A glutamine on a helix of the target, a DUF1904 domain-containing protein from Oceanisphaera, offers its amide group to a nanobody. In the starting design, the nanobody's CDR2 loop gathers around this residue, while CDR1 and CDR3 rest on the helical surface nearby. Every structure here is modelled, and every verdict on binding is a prediction drawn from those models, not a measurement.

Target sequence: MPHLRFRGLSRVIVKEISKTLVTTLAPVVDSPENHFVLEFIPAEFVYDGLNVAGQPLVEVLWFSRPQALQDQVAELITQALRAHLEPEQNICVIFTPLTGQQYYENGQHYG

Starting nanobody: QVQLQESGGGLVQPGGSLRLSCAASGTISSLSVLGWYRQAPGKERELVASITGGGSAYYAESVEGRFTISRDNVKNTLYLQMNSLKPEDTAMYYCRDFLDQSWGQGTQVTVSS

Folding the sequences together gives this model.
């Protein structure tokens, strides 16, 4: 049941990659496509009191998987974004593992 | 939709080897993941191995160290080298294109003494 949160990217880019990213990721993580939530999060980046250029950042909140699958997910997200970004831009993907007991829908957890 | 056709299955003794191939009818996207699944009678279809366009591979614990997945993006072909085969590996093996969500027809692998 992955949540993907996109920061440091334009809304247009996030909407464009959403057309195919979930289709590929769903079999990798063994989750139905309709369990994926993709969020575009407008964000300002700051340094030394000033606004600075954002860094592409994707946070994946999920029920954890083996490292090899996590590596595949990170690669797929990175490749999907790379096509829309300059070669020198760093793309960060961060995984936040959840247990079923930490995730509630309508007051009921999955644990 | 890309059409997928598996080949290379057969009957083999324990400890033997087989090489499965999966040929695609058209171009497979470099952004897609290709995978091998298997299904034994009365069991659910399970992922055996997968490989990204960049070559990052995943293996189920039961086959890691014995099976090797590879893909040829020029020939649009997926392979599974199966070594040290065990009776537990007996199943119908299917290839899958994750982005296209297409499956092959399957190829039978039987490991028995």
């Amino acid at each position: 049941m992955p949540h993907l949160r996109f920061r440091g990217l334009s809304r247009v880019i996030v909407k464009e990659i959403s057309k195919t990213l979930v289709t590929t990721l769903a079999p990798v993580v063994d989750s139905p496509e309709n369990h994926f939530v993709l969020e575009f999060i407008p964000a300002e980046f700051v340094y030394d009191g000033l606004n600075v250029a954002g860094q592409p950042l994707v946070e994946v909140l999920w029920f954890s998987r083996p490292q090899a699958l996590q590596d595949q997910v990170a690669e797929l997200i990175t490749q999907a974004l790379r096509a829309h970004l300059e070669p020198e831009q760093n793309i960060c993907v961060i995984f936040t593992p959840l247990t079923g007991q930490q995730y509630y829908e309508n007051g009921q957890h999955y644990g | 939709q890309v059409q997928l056709q598996e080949s290379g299955g057969g009957l083999v003794q324990p400890g033997g080897s087989l090489r499965l191939s999966c040929a695609a009818s058209g171009t497979i996207s470099s952004l897609s993941v290709l995978g091998w699944y298997r299904q034994a009678p009365g069991k659910e279809r399970e992922l055996v191995a997968s490989i990204t366009g960049g070559g990052s591979a995943y293996y189920a614990e039961s086959v890691e160290g014995r099976f090797t997945i590879s893909r040829d993006n020029v020939k649009n072909t997926l392979y599974l080298q199966m070594n040290s085969l065990k009776p537990e590996d007996t199943a119908m093996y299917y290839c899958r294109d994750f982005l296209d969500q297409s499956w092959g027809q399957g190829t039978q692998v039987t490991v028995s003494s």

Numbering runs sequentially along each chain and follows no antibody scheme. Each candidate is made from the running best, initially the starting design, and compared with it.

What happens on changing Thr52 to Val in CDR2, where the threonine lies against the target's Gln72 and Glu75 and hydrogen-bonds to Glu75?

Predicted affinity decreases sharply, and the change is dropped. The candidate has no reliable placement on the target. Valine is about the size of threonine but lacks its hydroxyl, so the missing hydrogen bond is the likely cause.

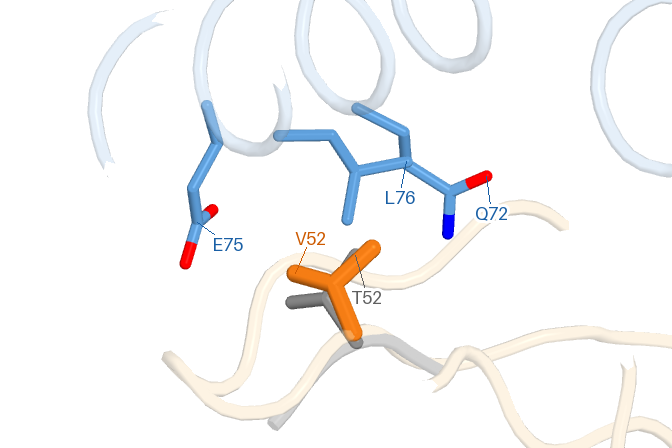
Thr52 to Val, with the old side chain in gray, the new one in orange, and target Gln72, Glu75 and Leu76 in blue. Dashes in these pictures mark polar contacts in a single prediction; the discussion ignores those that don't recur across predictions.

In CDR3, the binder's Leu99 rests on target Thr20 and Thr23. How does Leu99 to Ile fare?

The modelled interaction gets much weaker, so leucine stays. No dependable complex emerges. Isoleucine is similarly hydrophobic but branches closer to the backbone, which suggests that shape matters here.

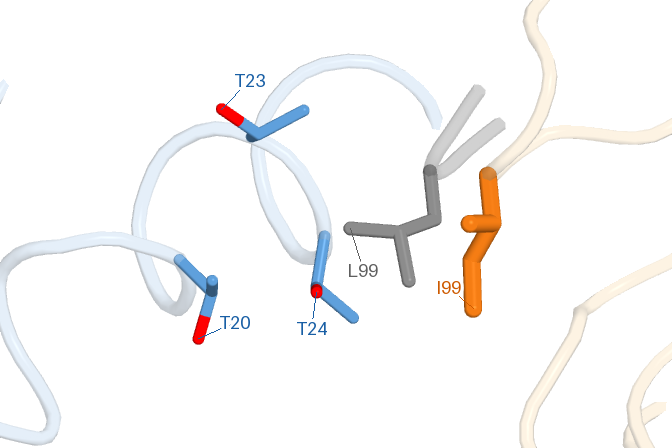
Leu99 to Ile beside target Thr20, Thr23 and Thr24.

What about Tyr58 to Gln, replacing a CDR2 ring that leans on the target's Ala68 and Leu69?

This is predicted to be strongly deleterious and is set aside. The nanobody's position becomes uncertain. A flexible, polar glutamine probably cannot cover these nonpolar residues as a flat ring does.

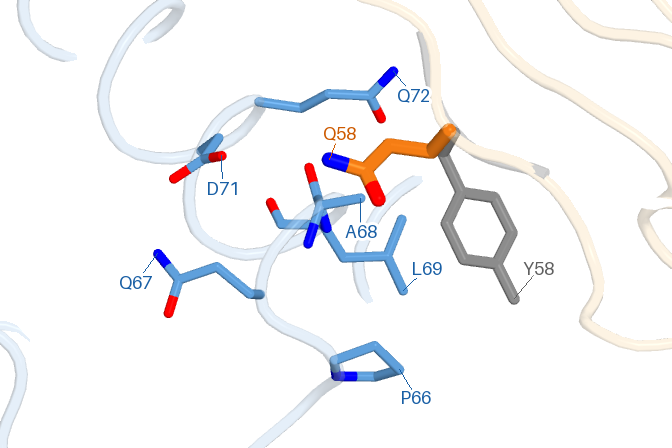
Tyr58 to Gln, laid onto the earlier pose, near target Pro66, Ala68, Leu69 and Gln72.

And if that tyrosine over target Ala68 and Leu69 becomes another aromatic residue, with Tyr58 to Trp?

The change is predicted to impair binding severely, and tyrosine remains. The model settles on no trustworthy arrangement. Being aromatic is apparently not enough: tryptophan may be too broad, or the tyrosine hydroxyl may matter.

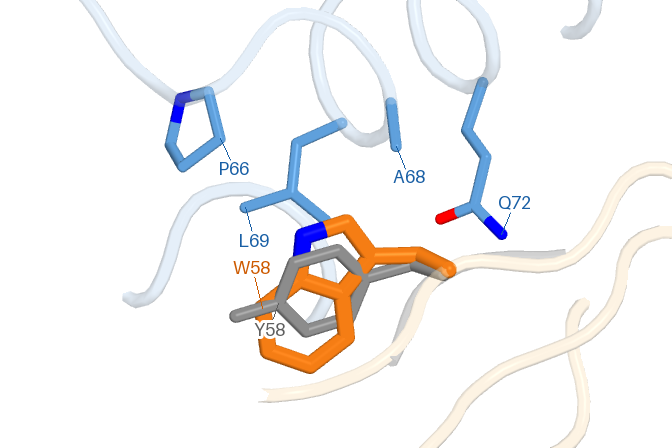
Tyr58 to Trp, overlaid on the earlier pose, with target Pro66, Ala68, Leu69 and Gln72.

Ser50 of CDR2 hydrogen-bonds to the target's Gln72, partly through backbone atoms. What does Ser50 to Thr do?

It is predicted to destabilize the complex greatly and is not kept. The binding geometry is left in doubt. Threonine retains a hydroxyl, so its added methyl group may crowd the site or turn that hydroxyl away from Gln72.

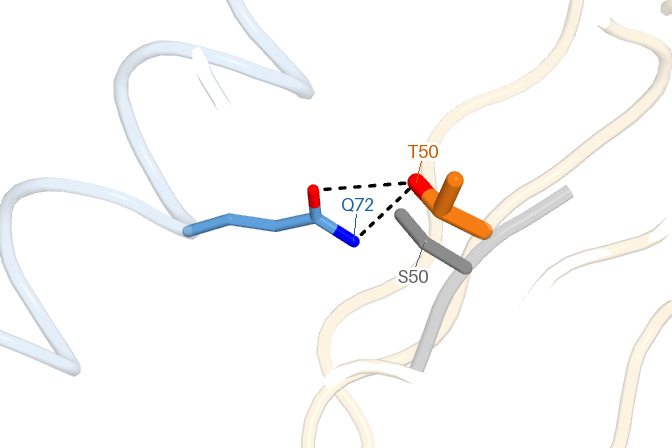
Ser50 to Thr next to target Gln72.

How does Tyr58 to Pro play out, where the binder's tyrosine meets target Ala68 and Leu69?

Predicted affinity falls steeply, leaving the running best unchanged. No new contacts can be assigned with confidence. Like glutamine and tryptophan, proline presumably fails to reproduce tyrosine's fit, and it may also distort the backbone.

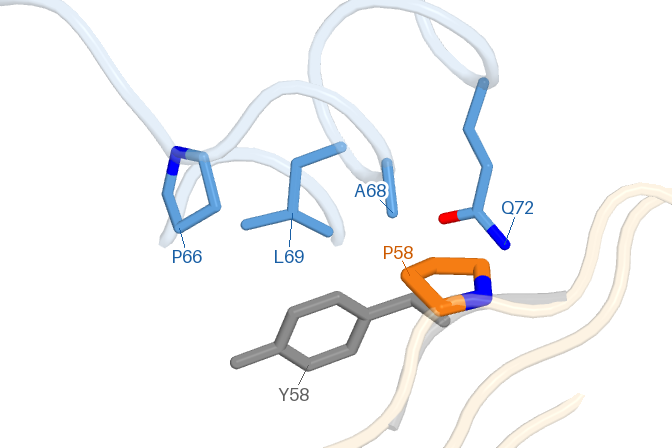
Tyr58 to Pro, placed on the earlier pose, near target Pro66, Ala68, Leu69 and Gln72.

Gly54 in CDR2 makes a backbone hydrogen bond to target Glu75. What follows from Gly54 to Pro?

The modelled interaction becomes far weaker, and glycine is retained. There is no convincing bound structure. Proline has no backbone NH to donate to a carboxylate and cannot adopt many of glycine's conformations, either of which could be responsible.

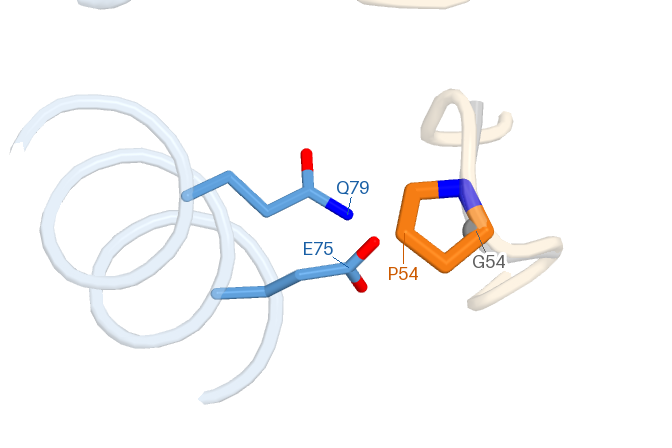
Gly54 to Pro, laid onto the earlier pose, with target Glu75 and Gln79.

What comes of Leu99 to Tyr, at the CDR3 contact with target Thr20 and Thr23?

A large decrease in predicted affinity rules it out. The model cannot place this candidate reliably. Together with the isoleucine result, this suggests that leucine's particular outline suits the helix better than a different branch or a larger ring.

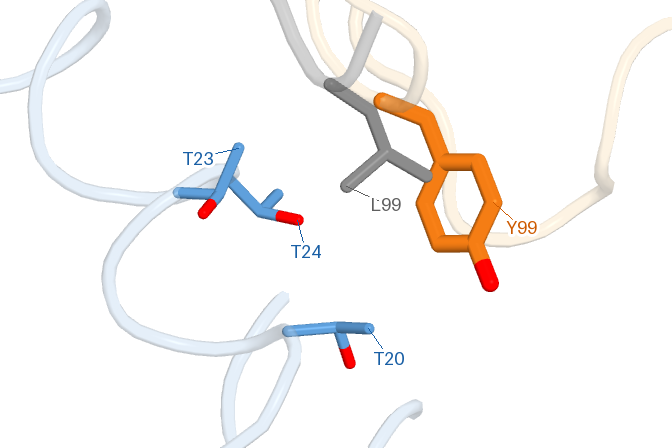
Leu99 to Tyr alongside target Thr20, Thr23 and Thr24.

Ser32 in CDR1 only grazes the target's Thr24. What is the effect of Ser32 to Gly?

It is predicted to be highly deleterious, so serine stays. The resulting pose is unreliable, and so faint a contact does not explain the loss. One possibility is that glycine loosens the loop between the binder's Leu31 and Val33.

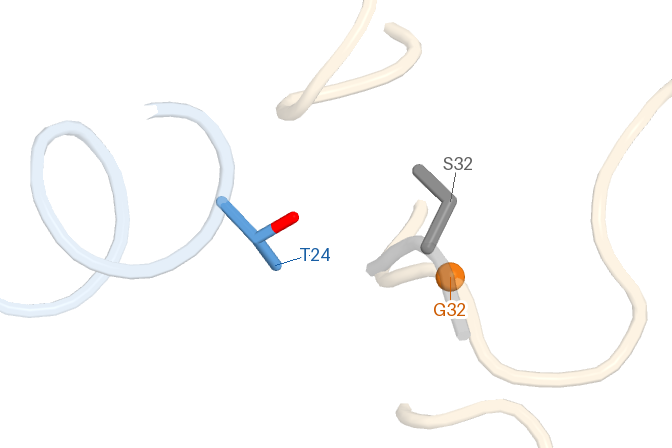
Ser32 to Gly, overlaid on the earlier pose, near target Thr24.

Ser56 in CDR2 has a backbone hydrogen bond with target Gln72. How does Ser56 to Asn fare?

The modelled interaction gets much stronger, and this candidate becomes the running best. Asn56 keeps the bond to Gln72 and adds one to target Glu75, probably because its longer side chain brings an amide donor within reach of the carboxylate. Elsewhere, the binder's Gln101 loses its hydrogen bond to target Glu33, a cost that seems to be outweighed.

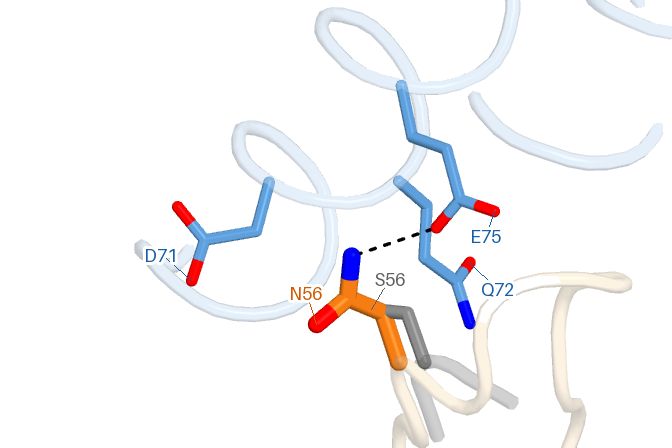
Ser56 to Asn with target Asp71, Gln72 and Glu75.

With Asn56 in place, what does Phe98 to Tyr do in CDR3, where the ring sits against target Pro27 and Val28?

Predicted affinity increases, and Tyr98 joins Asn56 in the running best. The new ring covers the same residues, while the binder's Tyr58 gains contact with Pro66 in a target loop. The added hydroxyl has no evident bonding partner, so the benefit may come from a small shift in how the nanobody sits.

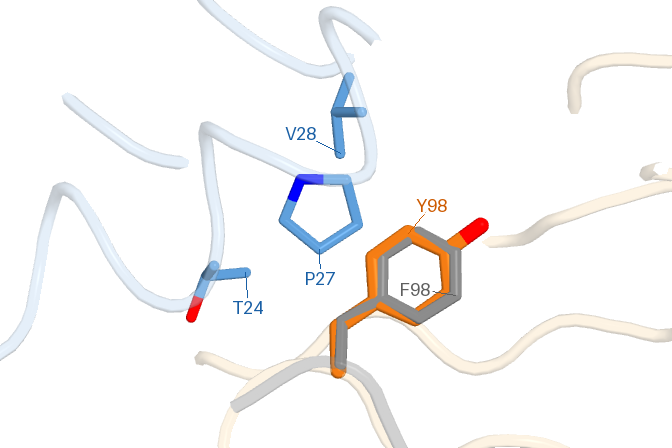
Phe98 to Tyr beside target Thr24, Pro27 and Val28.

Gly53 of CDR2 just brushes target Glu75. What happens with Gly53 to Arg?

The change is predicted to impair binding badly and is discarded. No clear pose emerges. Although arginine can pair with glutamate, this part of the loop may need glycine's flexibility or lack room for a long side chain.

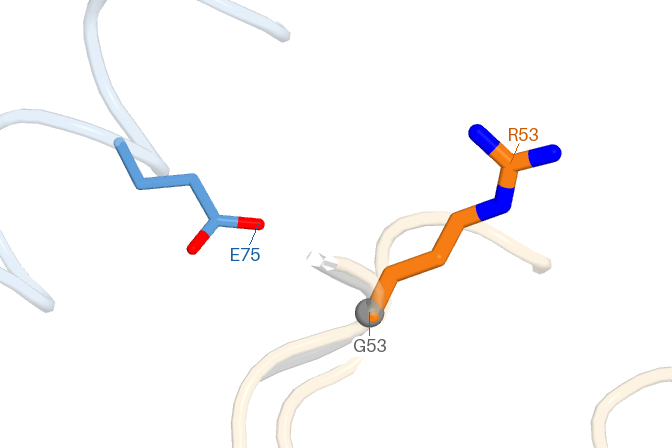
Gly53 to Arg, placed on the earlier pose, near target Glu75.

The binder's Tyr58 now spans target Pro66, Ala68 and Leu69. Where does Tyr58 to Ser lead?

It leads to a far weaker modelled interaction, so tyrosine is kept. The complex is too uncertain to read contacts from. Serine offers a hydroxyl without the ring, and all the replacements tried here point to a need for tyrosine's size and shape.

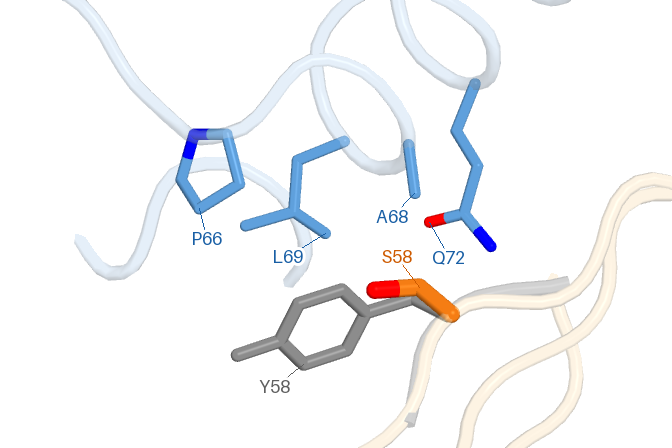
Tyr58 to Ser, laid onto the earlier pose, with target Pro66, Ala68, Leu69 and Gln72.

What about Leu31 to Asn in CDR1, where leucine nestles against target Gln79?

Predicted affinity decreases greatly, and the change is not carried forward. Asn31 only skims target Leu76 and Gln79. The binder's Val33, Arg96 and Leu99 also lose their packing against target Thr24, Pro27 and Thr23, respectively. Leucine's nonpolar bulk may therefore help seat both CDR1 and CDR3.

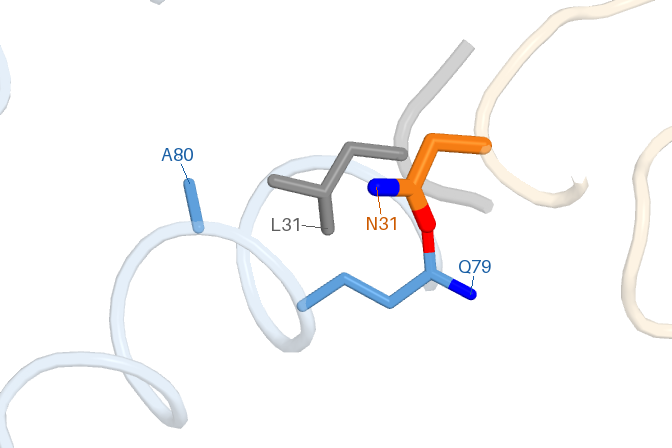
Leu31 to Asn near target Gln79 and Ala80.

Val33 of CDR1 touches target Thr24, Val28 and Leu76 in the running best. What does Val33 to Gly do?

It is predicted to destabilize the complex severely, and valine stays. The model finds no secure position for the nanobody. Removing the side chain probably leaves a gap in a largely hydrophobic patch.

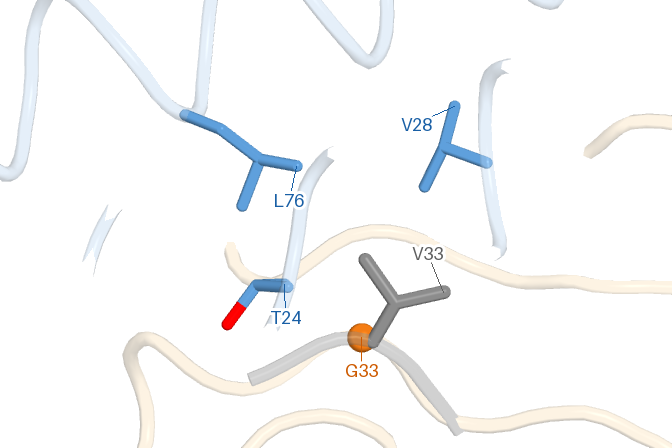
Val33 to Gly, overlaid on the earlier pose, with target Thr24, Val28 and Leu76.

How does Tyr98 to Leu turn out, at the CDR3 contact with target Pro27 and Val28?

The modelled interaction gets much weaker, so Tyr98 remains. Leucine still reaches both residues, and the binder's Leu99 gains target Thr24 while losing Thr23. The binder's Val33 and Arg96 lose their packing against target Thr24 and Pro27, respectively. An aromatic ring, whether phenylalanine or tyrosine, seems to support the surrounding interface better than leucine does.

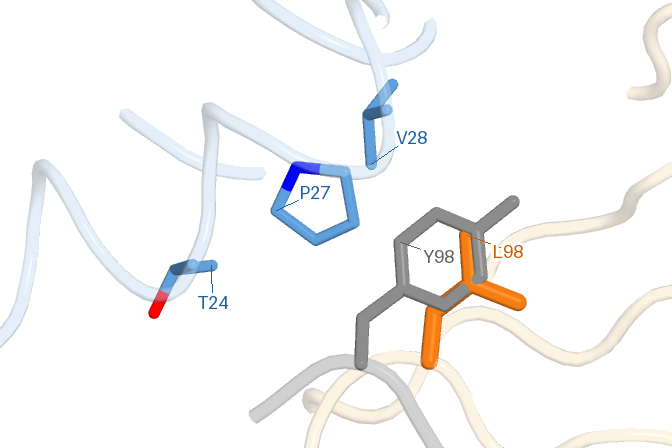
Tyr98 to Leu beside target Thr24, Pro27 and Val28.

What if the CDR1 leucine resting on target Gln79 is changed from Leu31 to Thr?

This is predicted to be strongly deleterious and is dropped. Thr31 makes only glancing contact with target Leu76 and Gln79, and the binder's Val33, Arg96 and Leu99 lose the same packing as with asparagine. The repeated pattern suggests that small polar residues cannot supply leucine's fit.

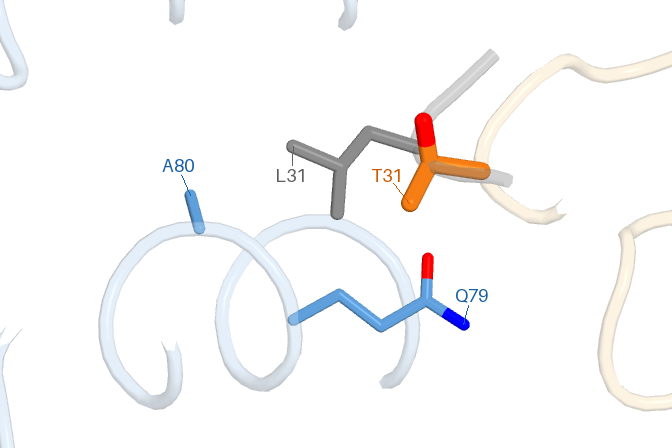
Leu31 to Thr near target Gln79 and Ala80.

And a larger residue at that same contact with target Gln79, Leu31 to Tyr?

Predicted affinity drops a long way, and leucine is retained. This time there is no credible pose to inspect. With smaller and larger replacements both faring poorly, a medium-sized aliphatic side chain appears to suit the position.

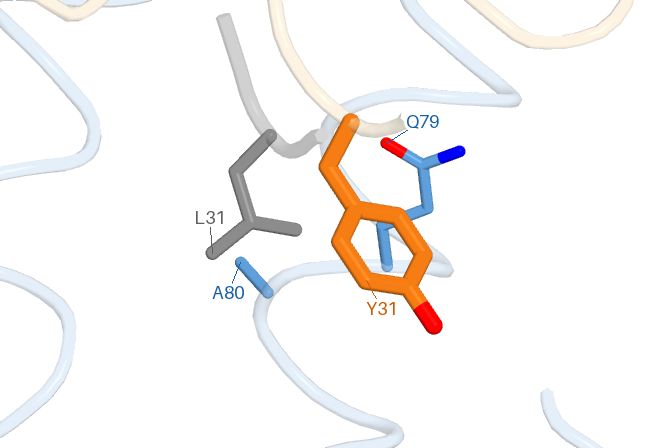
Leu31 to Tyr alongside target Gln79 and Ala80.

What results from Val33 to Phe, where the binder's valine lies among target Thr24, Val28 and Leu76?

The change is predicted to impair binding greatly, and the running best stands. The bound arrangement is uncertain. Phenylalanine probably overfills the space that glycine leaves empty, so size seems to count as well as hydrophobicity.

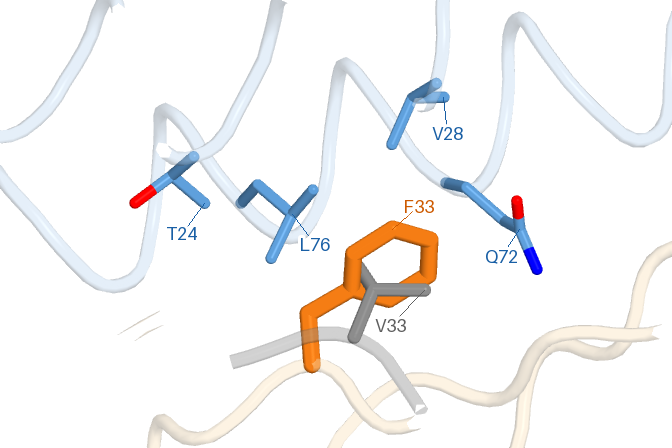
Val33 to Phe with target Thr24, Val28, Gln72 and Leu76.

Which design is best overall?

It is the nanobody carrying Ser56 to Asn and Phe98 to Tyr. Its modelled interaction is far stronger than that of the starting design, and its interface is predicted with confidence.

Final sequence: QVQLQESGGGLVQPGGSLRLSCAASGTISSLSVLGWYRQAPGKERELVASITGGGNAYYAESVEGRFTISRDNVKNTLYLQMNSLKPEDTAMYYCRDYLDQSWGQGTQVTVSS

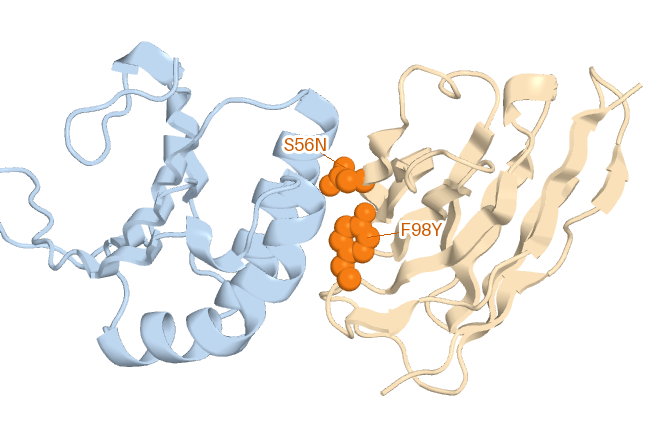
The whole final complex, with the target in pale blue, the binder in pale orange, and the changed side chains, Asn56 and Tyr98, as orange spheres.

What does this target want from a binder?

Around target Gln72 and Glu75, the predictions favor compact hydrogen-bonding residues in CDR2: Ser50, Thr52 and Asn56, with glycines at 53 and 54 that probably let the backbone approach closely. The larger of the two predicted gains comes with an added hydrogen bond to Glu75.

Beyond this polar patch, they favor closely matched packing. That means the binder's Tyr58 over target Pro66, Ala68 and Leu69, and an aromatic ring at 98, preferably tyrosine, over target Pro27 and Val28. Aliphatic binder residues fill in the rest: Leu31 against target Gln79, Val33 among target Thr24, Val28 and Leu76, and Leu99 against target Thr23. The binder's Arg96 and Gln101 also make contact, but no candidate tests them.

The predictions disfavor removing the hydroxyl at binder position 52, putting proline or arginine in place of the CDR2 glycines as tried here, introducing glycine at 32 or 33, and shrinking or enlarging the side chains at 31, 33 and 58. Even changes that look conservative, such as Ser50 to Thr and Leu99 to Ile, carry a large predicted cost on this surface.